The target was a surface-adhesin E family protein from Brevundimonas.

Target sequence: MHNLLVAILFGSFTSATLQTEPATPPPERLDDAGVSDWLDTYIEMEGWAVIAADGVAVALGSPDGVIVRADGDLQAQIRHEYYRPTTIGPFQTSSNLQTRVIDCEERRHRVISMTLFEGHNLHGQLASQNNDSASWTTPSEGSVAYRVMNRVCRAPSEGESLPLAR

Starting nanobody, numbered sequentially along the chain: QVQLQESGGGLVQAGGSLRLSCAASGYLFFIYDFGWYRQAPGKEREFVAAITRRGKTNYADSVKGRFTISRDNAKNTVYLQMNSLKPEDTAVYYCAATDGFSPGYVYWGQGTQVTVSS

Computed backbone of the complex, before any changes:
Amino acid sequence: MHNLLVAILFGSFTSATLQTEPATPPPERLDDAGVSDWLDTYIEMEGWAVIAADGVAVALGSPDGVIVRADGDLQAQIRHEYYRPTTIGPFQTSSNLQTRVIDCEERRHRVISMTLFEGHNLHGQLASQNNDSASWTTPSEGSVAYRVMNRVCRAPSEGESLPLAR
Amino acid sequence: QVQLQESGGGLVQAGGSLRLSCAASGYLFFIYDFGWYRQAPGKEREFVAAITRRGKTNYADSVKGRFTISRDNAKNTVYLQMNSLKPEDTAVYYCAATDGFSPGYVYWGQGTQVTVSS
């Protein structure tokens, strides 16, 4: 498309090439089926599982990335994939990676590392901050952050595993 | 967290059919894998069928070809179609769910009785 626009520069103009269209379209619908289809089509999920979602993003957790800290707090890797590019400070970002420390007893968390990416799937790093001394916050009930905390704080179970399809 | 409620159990003659439903309520139905288990009196709970969030299925050998598991993501419901029922299929049938973030944690329904008479 933009190559046709470039080829026309020698004598006349035709329809513009839409070079600014997103590489990844948003979900066609924001219901469960639409978000699920979008994840299956565009999002690299190996090593990640969905832990929360809302009308703007999916939050993914790494089950293998949960660490029990010496003080008993949990440390987890949380990844957000935005349906549309989202403005954070001076950046347009489609995904981020956070390291969170979660105090399950007091029901509070802090973000000790955050990296913003221009594209989905953690591609195109824009900015990164580390703050090991980040302040605690208490997520509002019903928020994505609250649901993430609840999922991370859930104790492992000895219940029977489902035999998944071969 | 998800809550599961089975329905559709009852009394049926051998050779008959029955369809069980598992209504899932809660957040993000599409992230769960589902299954059916059954338990006859005095016996251990046994696997019957499973379906992944992407629709891939697995069956116990004793029900393969007779039972079909399916899911309807629009209705947040999982089904077990049971055909060619035998007295040996008599049990309480439980719906179960797990997710990929905590796969060792299984959510259980309360169960529905299926009785197959000769």

All structures and outcomes described here were predicted by computation, and none was measured.

The first round put valine in place of the binder's Phe29, leucine in place of Phe30, proline in place of Gly35 and histidine in place of Phe101. Phe29 and Phe30 had met the target helix bearing Asp32, Gly35 had grazed target Leu162, and Phe101 had occupied a pocket including target Ile51, Pro63, Val66 and Val152. Predicted binding was reduced, and the starting design remained the parent. The variant could not be placed reliably on the target. Polar histidine may have suited that largely nonpolar pocket poorly, but its effect was not isolated.

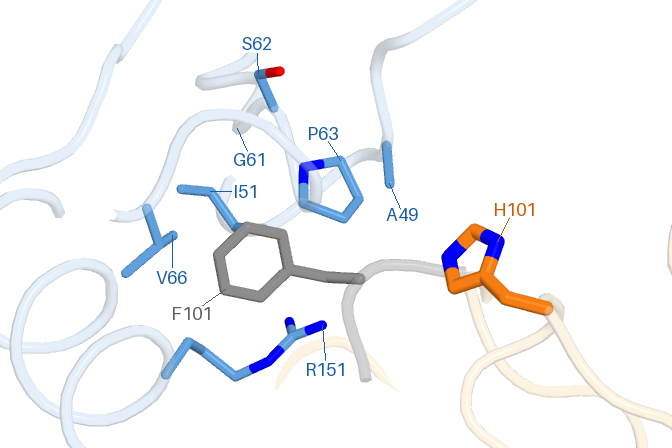
Histidine in place of Phe101, overlaid on the parent's pose near target Ile51, Pro63 and Val66, with the old side chain gray, the new one orange and target residues blue. These views use one predicted model apiece and draw its polar contacts as dashes; the description keeps to bonds found in a majority of the models.

The second round tried leucine in place of Tyr105, a CDR3 residue that had rested against target Arg154 and Ser157. Predicted binding was essentially unchanged, and the parent was kept. The leucine lay against target Pro156, while binder Phe30 gained contact with target Val35, suggesting an even trade in packing.

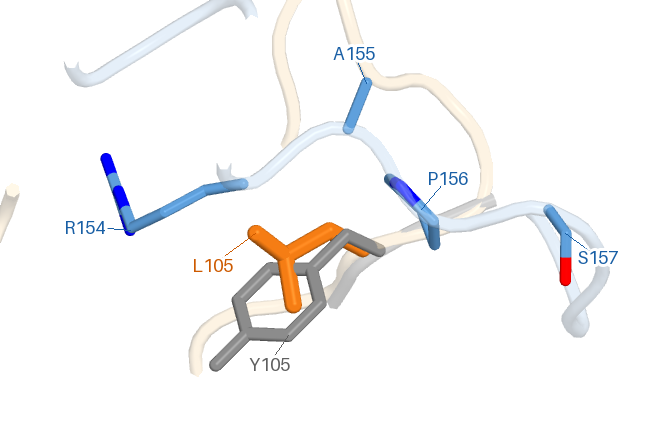
Leucine in place of Tyr105, beside target Arg154, Pro156 and Ser157.

Round three combined glycine in place of Leu28, alanine in place of Thr98, arginine in place of Gly100 and glutamate in place of Tyr105. On the target, Leu28 had covered Ala52 and Ala53, Thr98 had met Leu162, Gly100 had brushed Ala49 and Pro63, and Tyr105 had contacted Arg154 and Ser157. The variant was expected to be a weaker binder and was dropped. No dependable pose emerged, so lost packing at position 28 and crowding at 100 were only possible explanations.

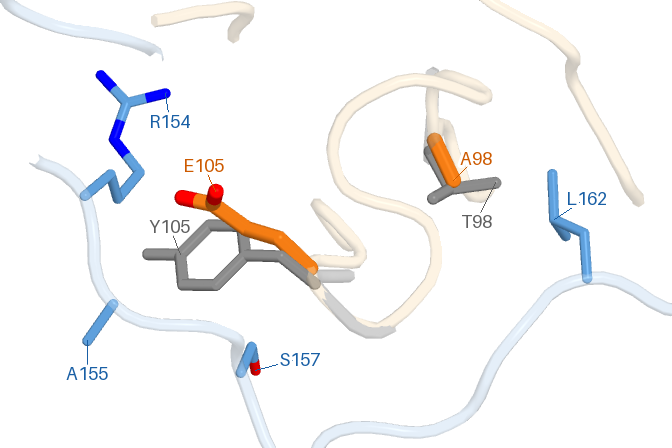
Glutamate in place of Tyr105 and alanine in place of Thr98, with target Arg154, Ser157 and Leu162.

Round four introduced serine in place of Ala50, arginines in place of Pro103 and Gly104, and leucine in place of Tyr105. Tyr105 had leaned on target Arg154 and Ser157, while the others had only skimmed the target loop from Ser157 to Pro163. Predicted affinity rose, and this design became the parent. Binder Arg104 formed a hydrogen bond with target Glu160, backbone to backbone, and binder Arg54 added packing against target Asp40. Since Leu105 alone had been neutral, the gain probably involved the other substitutions, perhaps through a better seating of CDR3 along that loop.

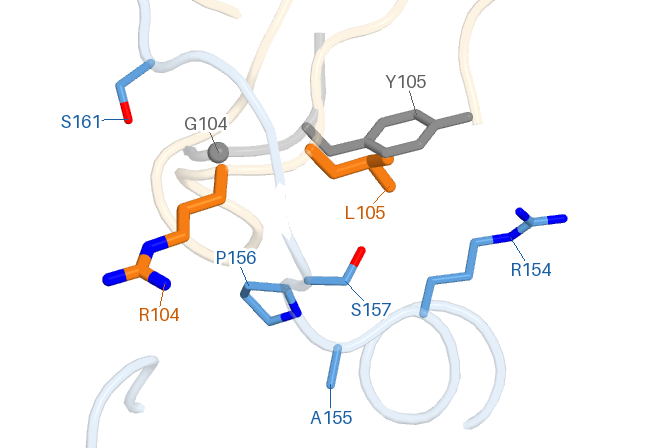
Arginine in place of Gly104 and leucine in place of Tyr105, near target Arg154, Ser157 and Ser161.

In round five, phenylalanines stood in place of Asp33 and Thr52, tyrosine in place of Asn58 and glycine in place of Phe101. Asp33 had touched target Leu164, Asn58 had touched target Ala165, Thr52 had lacked a steady partner, and Phe101 had filled its pocket. The set was predicted to destabilize the complex severely and was discarded. Its binding geometry was uncertain. An emptied pocket was a plausible cause, although the added aromatic rings could also have interfered.

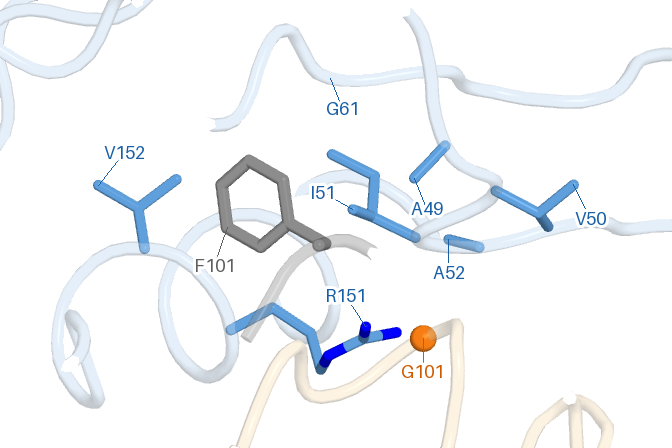
Glycine in place of Phe101, overlaid on the parent's pose among target Ile51, Gly61, Arg151 and Val152.

Round six placed phenylalanine in place of Tyr27 in CDR1. The tyrosine had lain against target Ala52 and Arg147 and hydrogen-bonded to the backbone of target Ala53. Predicted affinity fell sharply, and tyrosine stayed. The variant had no trustworthy pose, but because only a hydroxyl group had been removed, that hydrogen bond was probably an important anchor.

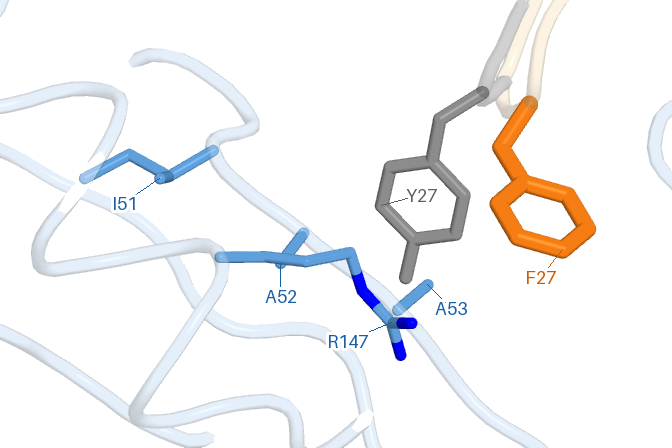
Phenylalanine in place of Tyr27, with target Ala52, Ala53 and Arg147.

Next came arginine in place of Asp99, the CDR3 residue that had formed a salt bridge with target Arg151. This substitution was expected to reduce affinity greatly and was not retained. New contacts could not be assigned with confidence. Reversing the charge presumably turned an attraction into a repulsion between arginines.

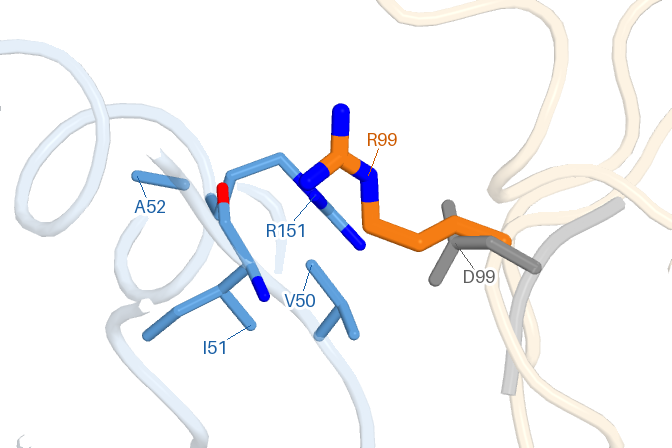
Arginine in place of Asp99, overlaid on the parent's pose near target Val50, Ile51 and Arg151.

Round eight brought tryptophan in place of Phe34, valine in place of Lys56, leucine in place of Arg104 and tyrosine in place of Leu105. Phe34 had made no lasting target contact, Lys56 and Leu105 had grazed target Arg166 and Arg154 respectively, and Arg104 had bonded to the backbone of target Glu160. Predicted binding was much reduced, so the parent stood. With no reliable pose, the cause remained open: tryptophan might have strained the nanobody's core, or CDR3 might have lost a favorable shape.

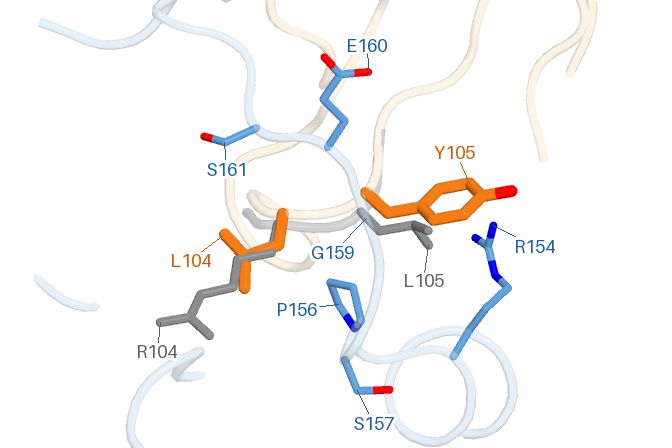
Leucine in place of Arg104 and tyrosine in place of Leu105, with target Arg154, Ser157 and Glu160.

Round nine paired aspartate in place of Asn58, which had contacted target Ala165, with methionine in place of Phe101, the pocket residue. The result was expected to be a far weaker binder and was set aside. It adopted no convincing position on the target. Flexible methionine may have been a poor stand-in for a flat ring despite being nonpolar, though the new charge at position 58 could have contributed.

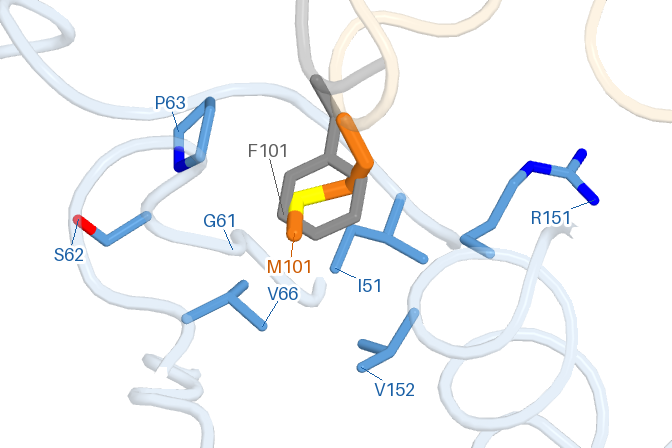
Methionine in place of Phe101, among target Ile51, Pro63, Val66 and Val152.

The tenth round put serine in place of Lys56 in CDR2 and methionine in place of Ser102 in CDR3. The old residues had made only glancing contact with target Arg166 and Arg151, respectively. Predicted binding was improved, and both substitutions entered the parent. Met102 lay along target Arg154, Ala155 and Pro156, whereas Ser56 merely brushed target Ala165. Binder Asn58 also gained a hydrogen bond to the backbone of target Pro163. Methionine's longer nonpolar reach offered a likely explanation, but adjustments in CDR2 may have shared the credit.

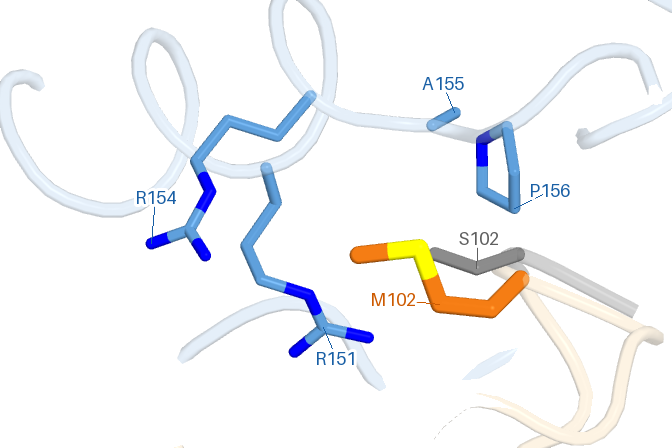
Methionine in place of Ser102, beside target Arg154, Ala155 and Pro156.

Round eleven tested proline in place of Gly100, which had lightly touched target Ala49 and Pro63. The substitution was predicted to stabilize the complex and was carried forward. Proline made the same light contacts, and the binder gained packing at target Asp40 but lost some along target Leu162 to Leu164, so contacts did not readily explain the gain. The ring may have stiffened CDR3 in a shape that presented Phe101 to its pocket.

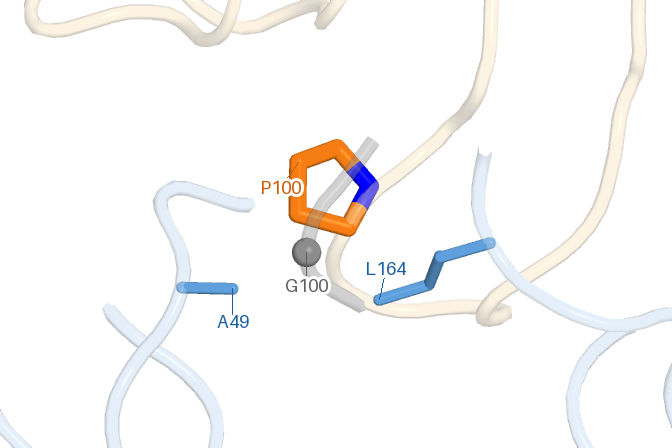
Proline in place of Gly100, with target Ala49 and Leu164.

Round twelve used serines in place of Leu28 and Thr98, threonine in place of Phe101 and tyrosine in place of Arg104. Leu28 had covered target Ala52 and Ala53, Thr98 had skimmed target Leu164, and Phe101 had held the pocket. Arg104 by then had a hydrogen bond to the backbone of target Arg154 and lay against target Leu162. Predicted affinity fell steeply, and none was kept. The pose was unresolved, but replacing nonpolar residues at 28 and 101 with small polar ones probably sacrificed buried surface.

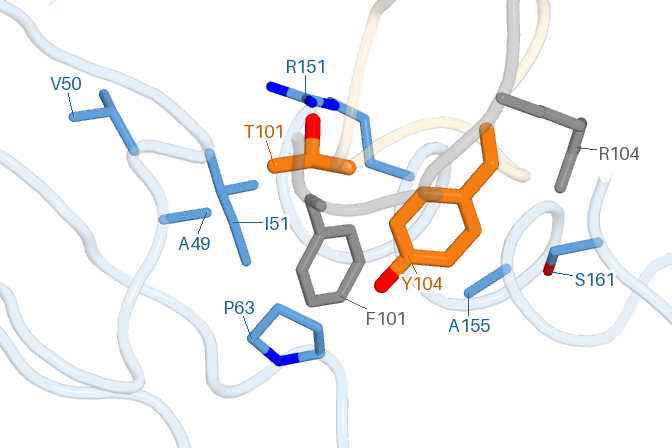
Threonine in place of Phe101 and tyrosine in place of Arg104, overlaid on the parent's pose near target Ile51, Pro63, Arg151 and Ser161.

Proline in place of Ser50 followed, at a CDR2 position that had just reached target Ala165. Predicted affinity stayed about level, and the parent kept its serine. Proline made no persistent target contact, suggesting that the serine had contributed little in this parent.

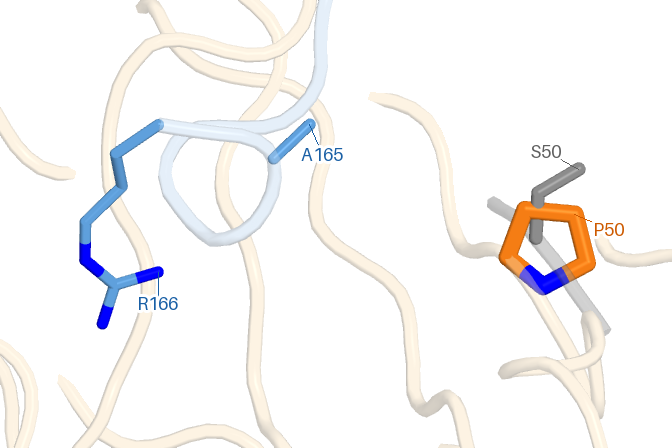
Proline in place of Ser50, near target Ala165 and Arg166.

Round fourteen set valine in place of Pro100, which had grazed target Ala49 and Pro63, and tryptophan in place of Met102, which had rested on target Arg151 and Arg154. The pair was expected to reduce affinity substantially and was rejected. Yet tryptophan reached target Val66, Val152, Ala155 and Pro156 and hydrogen-bonded to the backbone of target Arg151, while binder Arg103 lost its packing against target Pro63. The cost of accommodating the large ring, or of losing proline's rigidity, may have outweighed the new contacts.

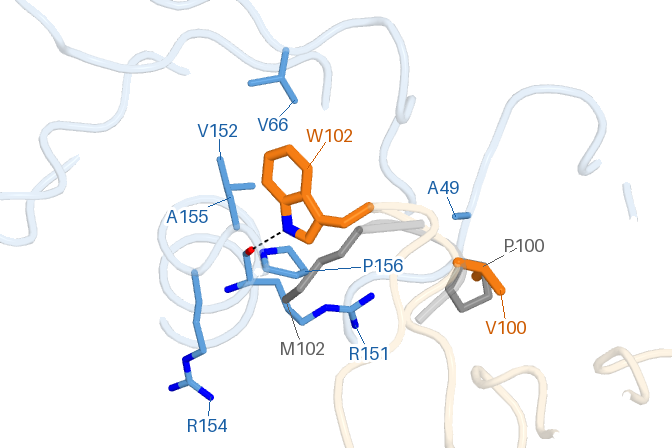
Tryptophan in place of Met102 and valine in place of Pro100, with target Ala49, Val66, Arg151 and Pro156.

In round fifteen, glutamine stood in place of Arg53, a CDR2 residue that had formed a salt bridge with target Asp40. Predicted binding was greatly reduced, and arginine was retained. Glutamine only brushed target Met45, Ala49 and Val50. Binder Arg54 gained contact with target Met45, and binder Asn73 a hydrogen bond to target Ser36, but these apparently could not replace the charge pair.

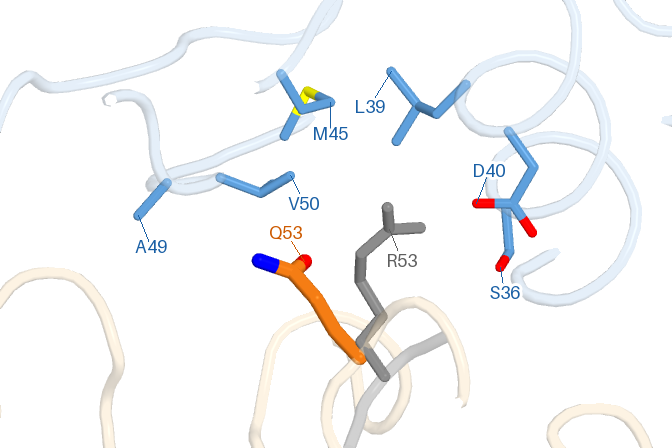
Glutamine in place of Arg53, near target Asp40, Met45, Ala49 and Val50.

Round sixteen tried alanine in place of Thr98, which had only a faint contact with target Leu164. This was expected to enhance affinity, and the variant became the parent. Ala98 nestled against target Leu162, binder Phe47 gained contact with target Leu162 and Pro163, and binder Asp33 recovered target Leu164. The smaller side chain probably let the target loop settle closer. The same substitution had been part of the unfavorable third round, a reminder that a group's outcome need not apply to each member.

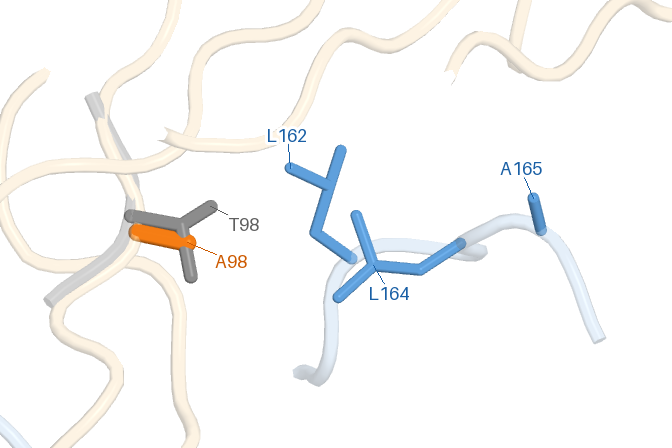
Alanine in place of Thr98, with target Leu162, Leu164 and Ala165.

Round seventeen examined leucine in place of Phe30, whose ring had spanned target Asp32, Val35, Ser36 and Leu39. Predicted binding was practically unchanged, and the parent stood. Leucine touched target Asp32, Val35 and Val50, while binder Arg53 took up contacts with target Ser36 and Leu39. A smaller nonpolar residue seemed sufficient when a neighbor could cover the vacated surface.

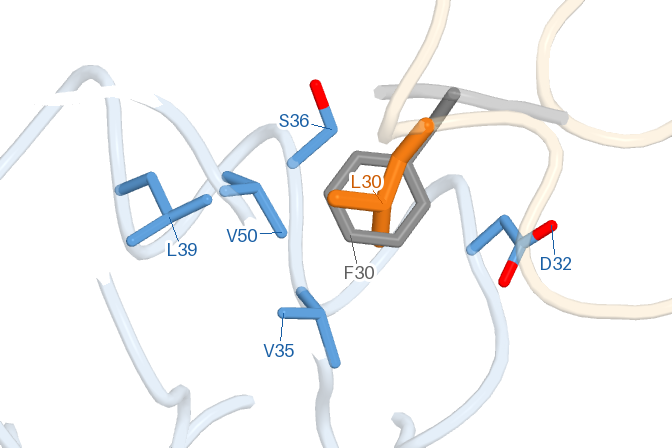
Leucine in place of Phe30, beside target Asp32, Val35, Ser36, Leu39 and Val50.

Round eighteen put aspartate in place of Ile31, which had sat against target Val50. Predicted affinity fell, and isoleucine stayed. Aspartate still touched that valine, while binder Pro100 gained packing on target Ala49 and binder Phe101 lost it on target Ala155. Holding a carboxylate against a nonpolar side chain probably cost hydration without adequate return.

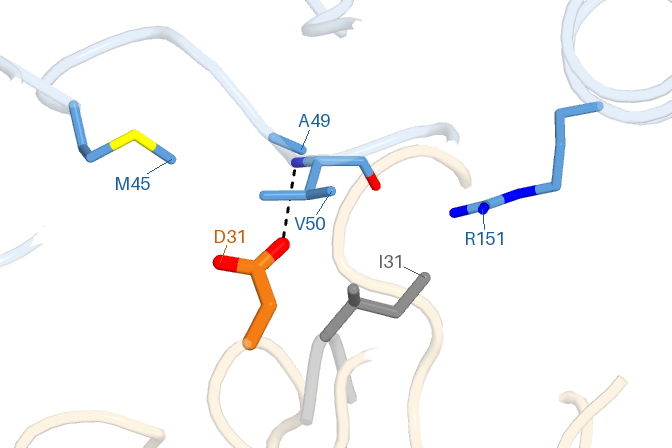
Aspartate in place of Ile31, near target Met45, Ala49, Val50 and Arg151.

The best design was the parent established in round sixteen, which was expected to be a far stronger binder than the starting nanobody. It had a confidently predicted interface and had acquired Ser50, Ser56, Ala98, Pro100, Met102, Arg103, Arg104 and Leu105.

Final sequence: QVQLQESGGGLVQAGGSLRLSCAASGYLFFIYDFGWYRQAPGKEREFVASITRRGSTNYADSVKGRFTISRDNAKNTVYLQMNSLKPEDTAVYYCAAADPFMRRLVYWGQGTQVTVSS

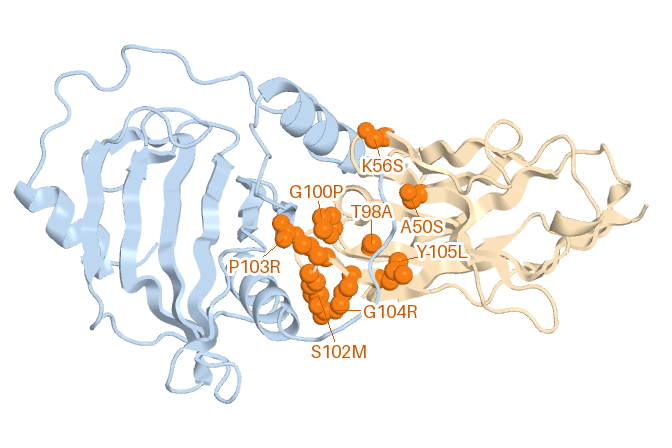
The whole final complex, with the target pale blue, the binder pale orange and the side chains that differ from the start as orange spheres.

Overall, the predictions favored a binder with specific polar anchors: Tyr27 bonded to the backbone of target Ala53, Arg53 paired with target Asp40, and Asp99 paired with target Arg151. A lone substitution at any of these sharply lowered predicted affinity. They also favored Phe101 in the pocket around target Ile51, Pro63, Val66 and Val152. Every variant lacking it fared worse, although each carried other substitutions too. In CDR1, nonpolar side chains suited the target, with isoleucine at 31 and either phenylalanine or leucine at 30.

Around these anchors, the predictions favored a small alanine at 98 against target Leu162 and a rigid proline at 100. With support only from combined substitutions, they also favored methionine at 102 along target Arg151 and Arg154, and arginines at 103 and 104, which in the final model respectively formed a salt bridge with target Asp64 and hydrogen bonds to the target backbone. They weighed against removing the hydroxyl at 27, neutralizing 53, reversing the charge at 99, placing an acid against target Val50, and combining valine at 100 with tryptophan at 102.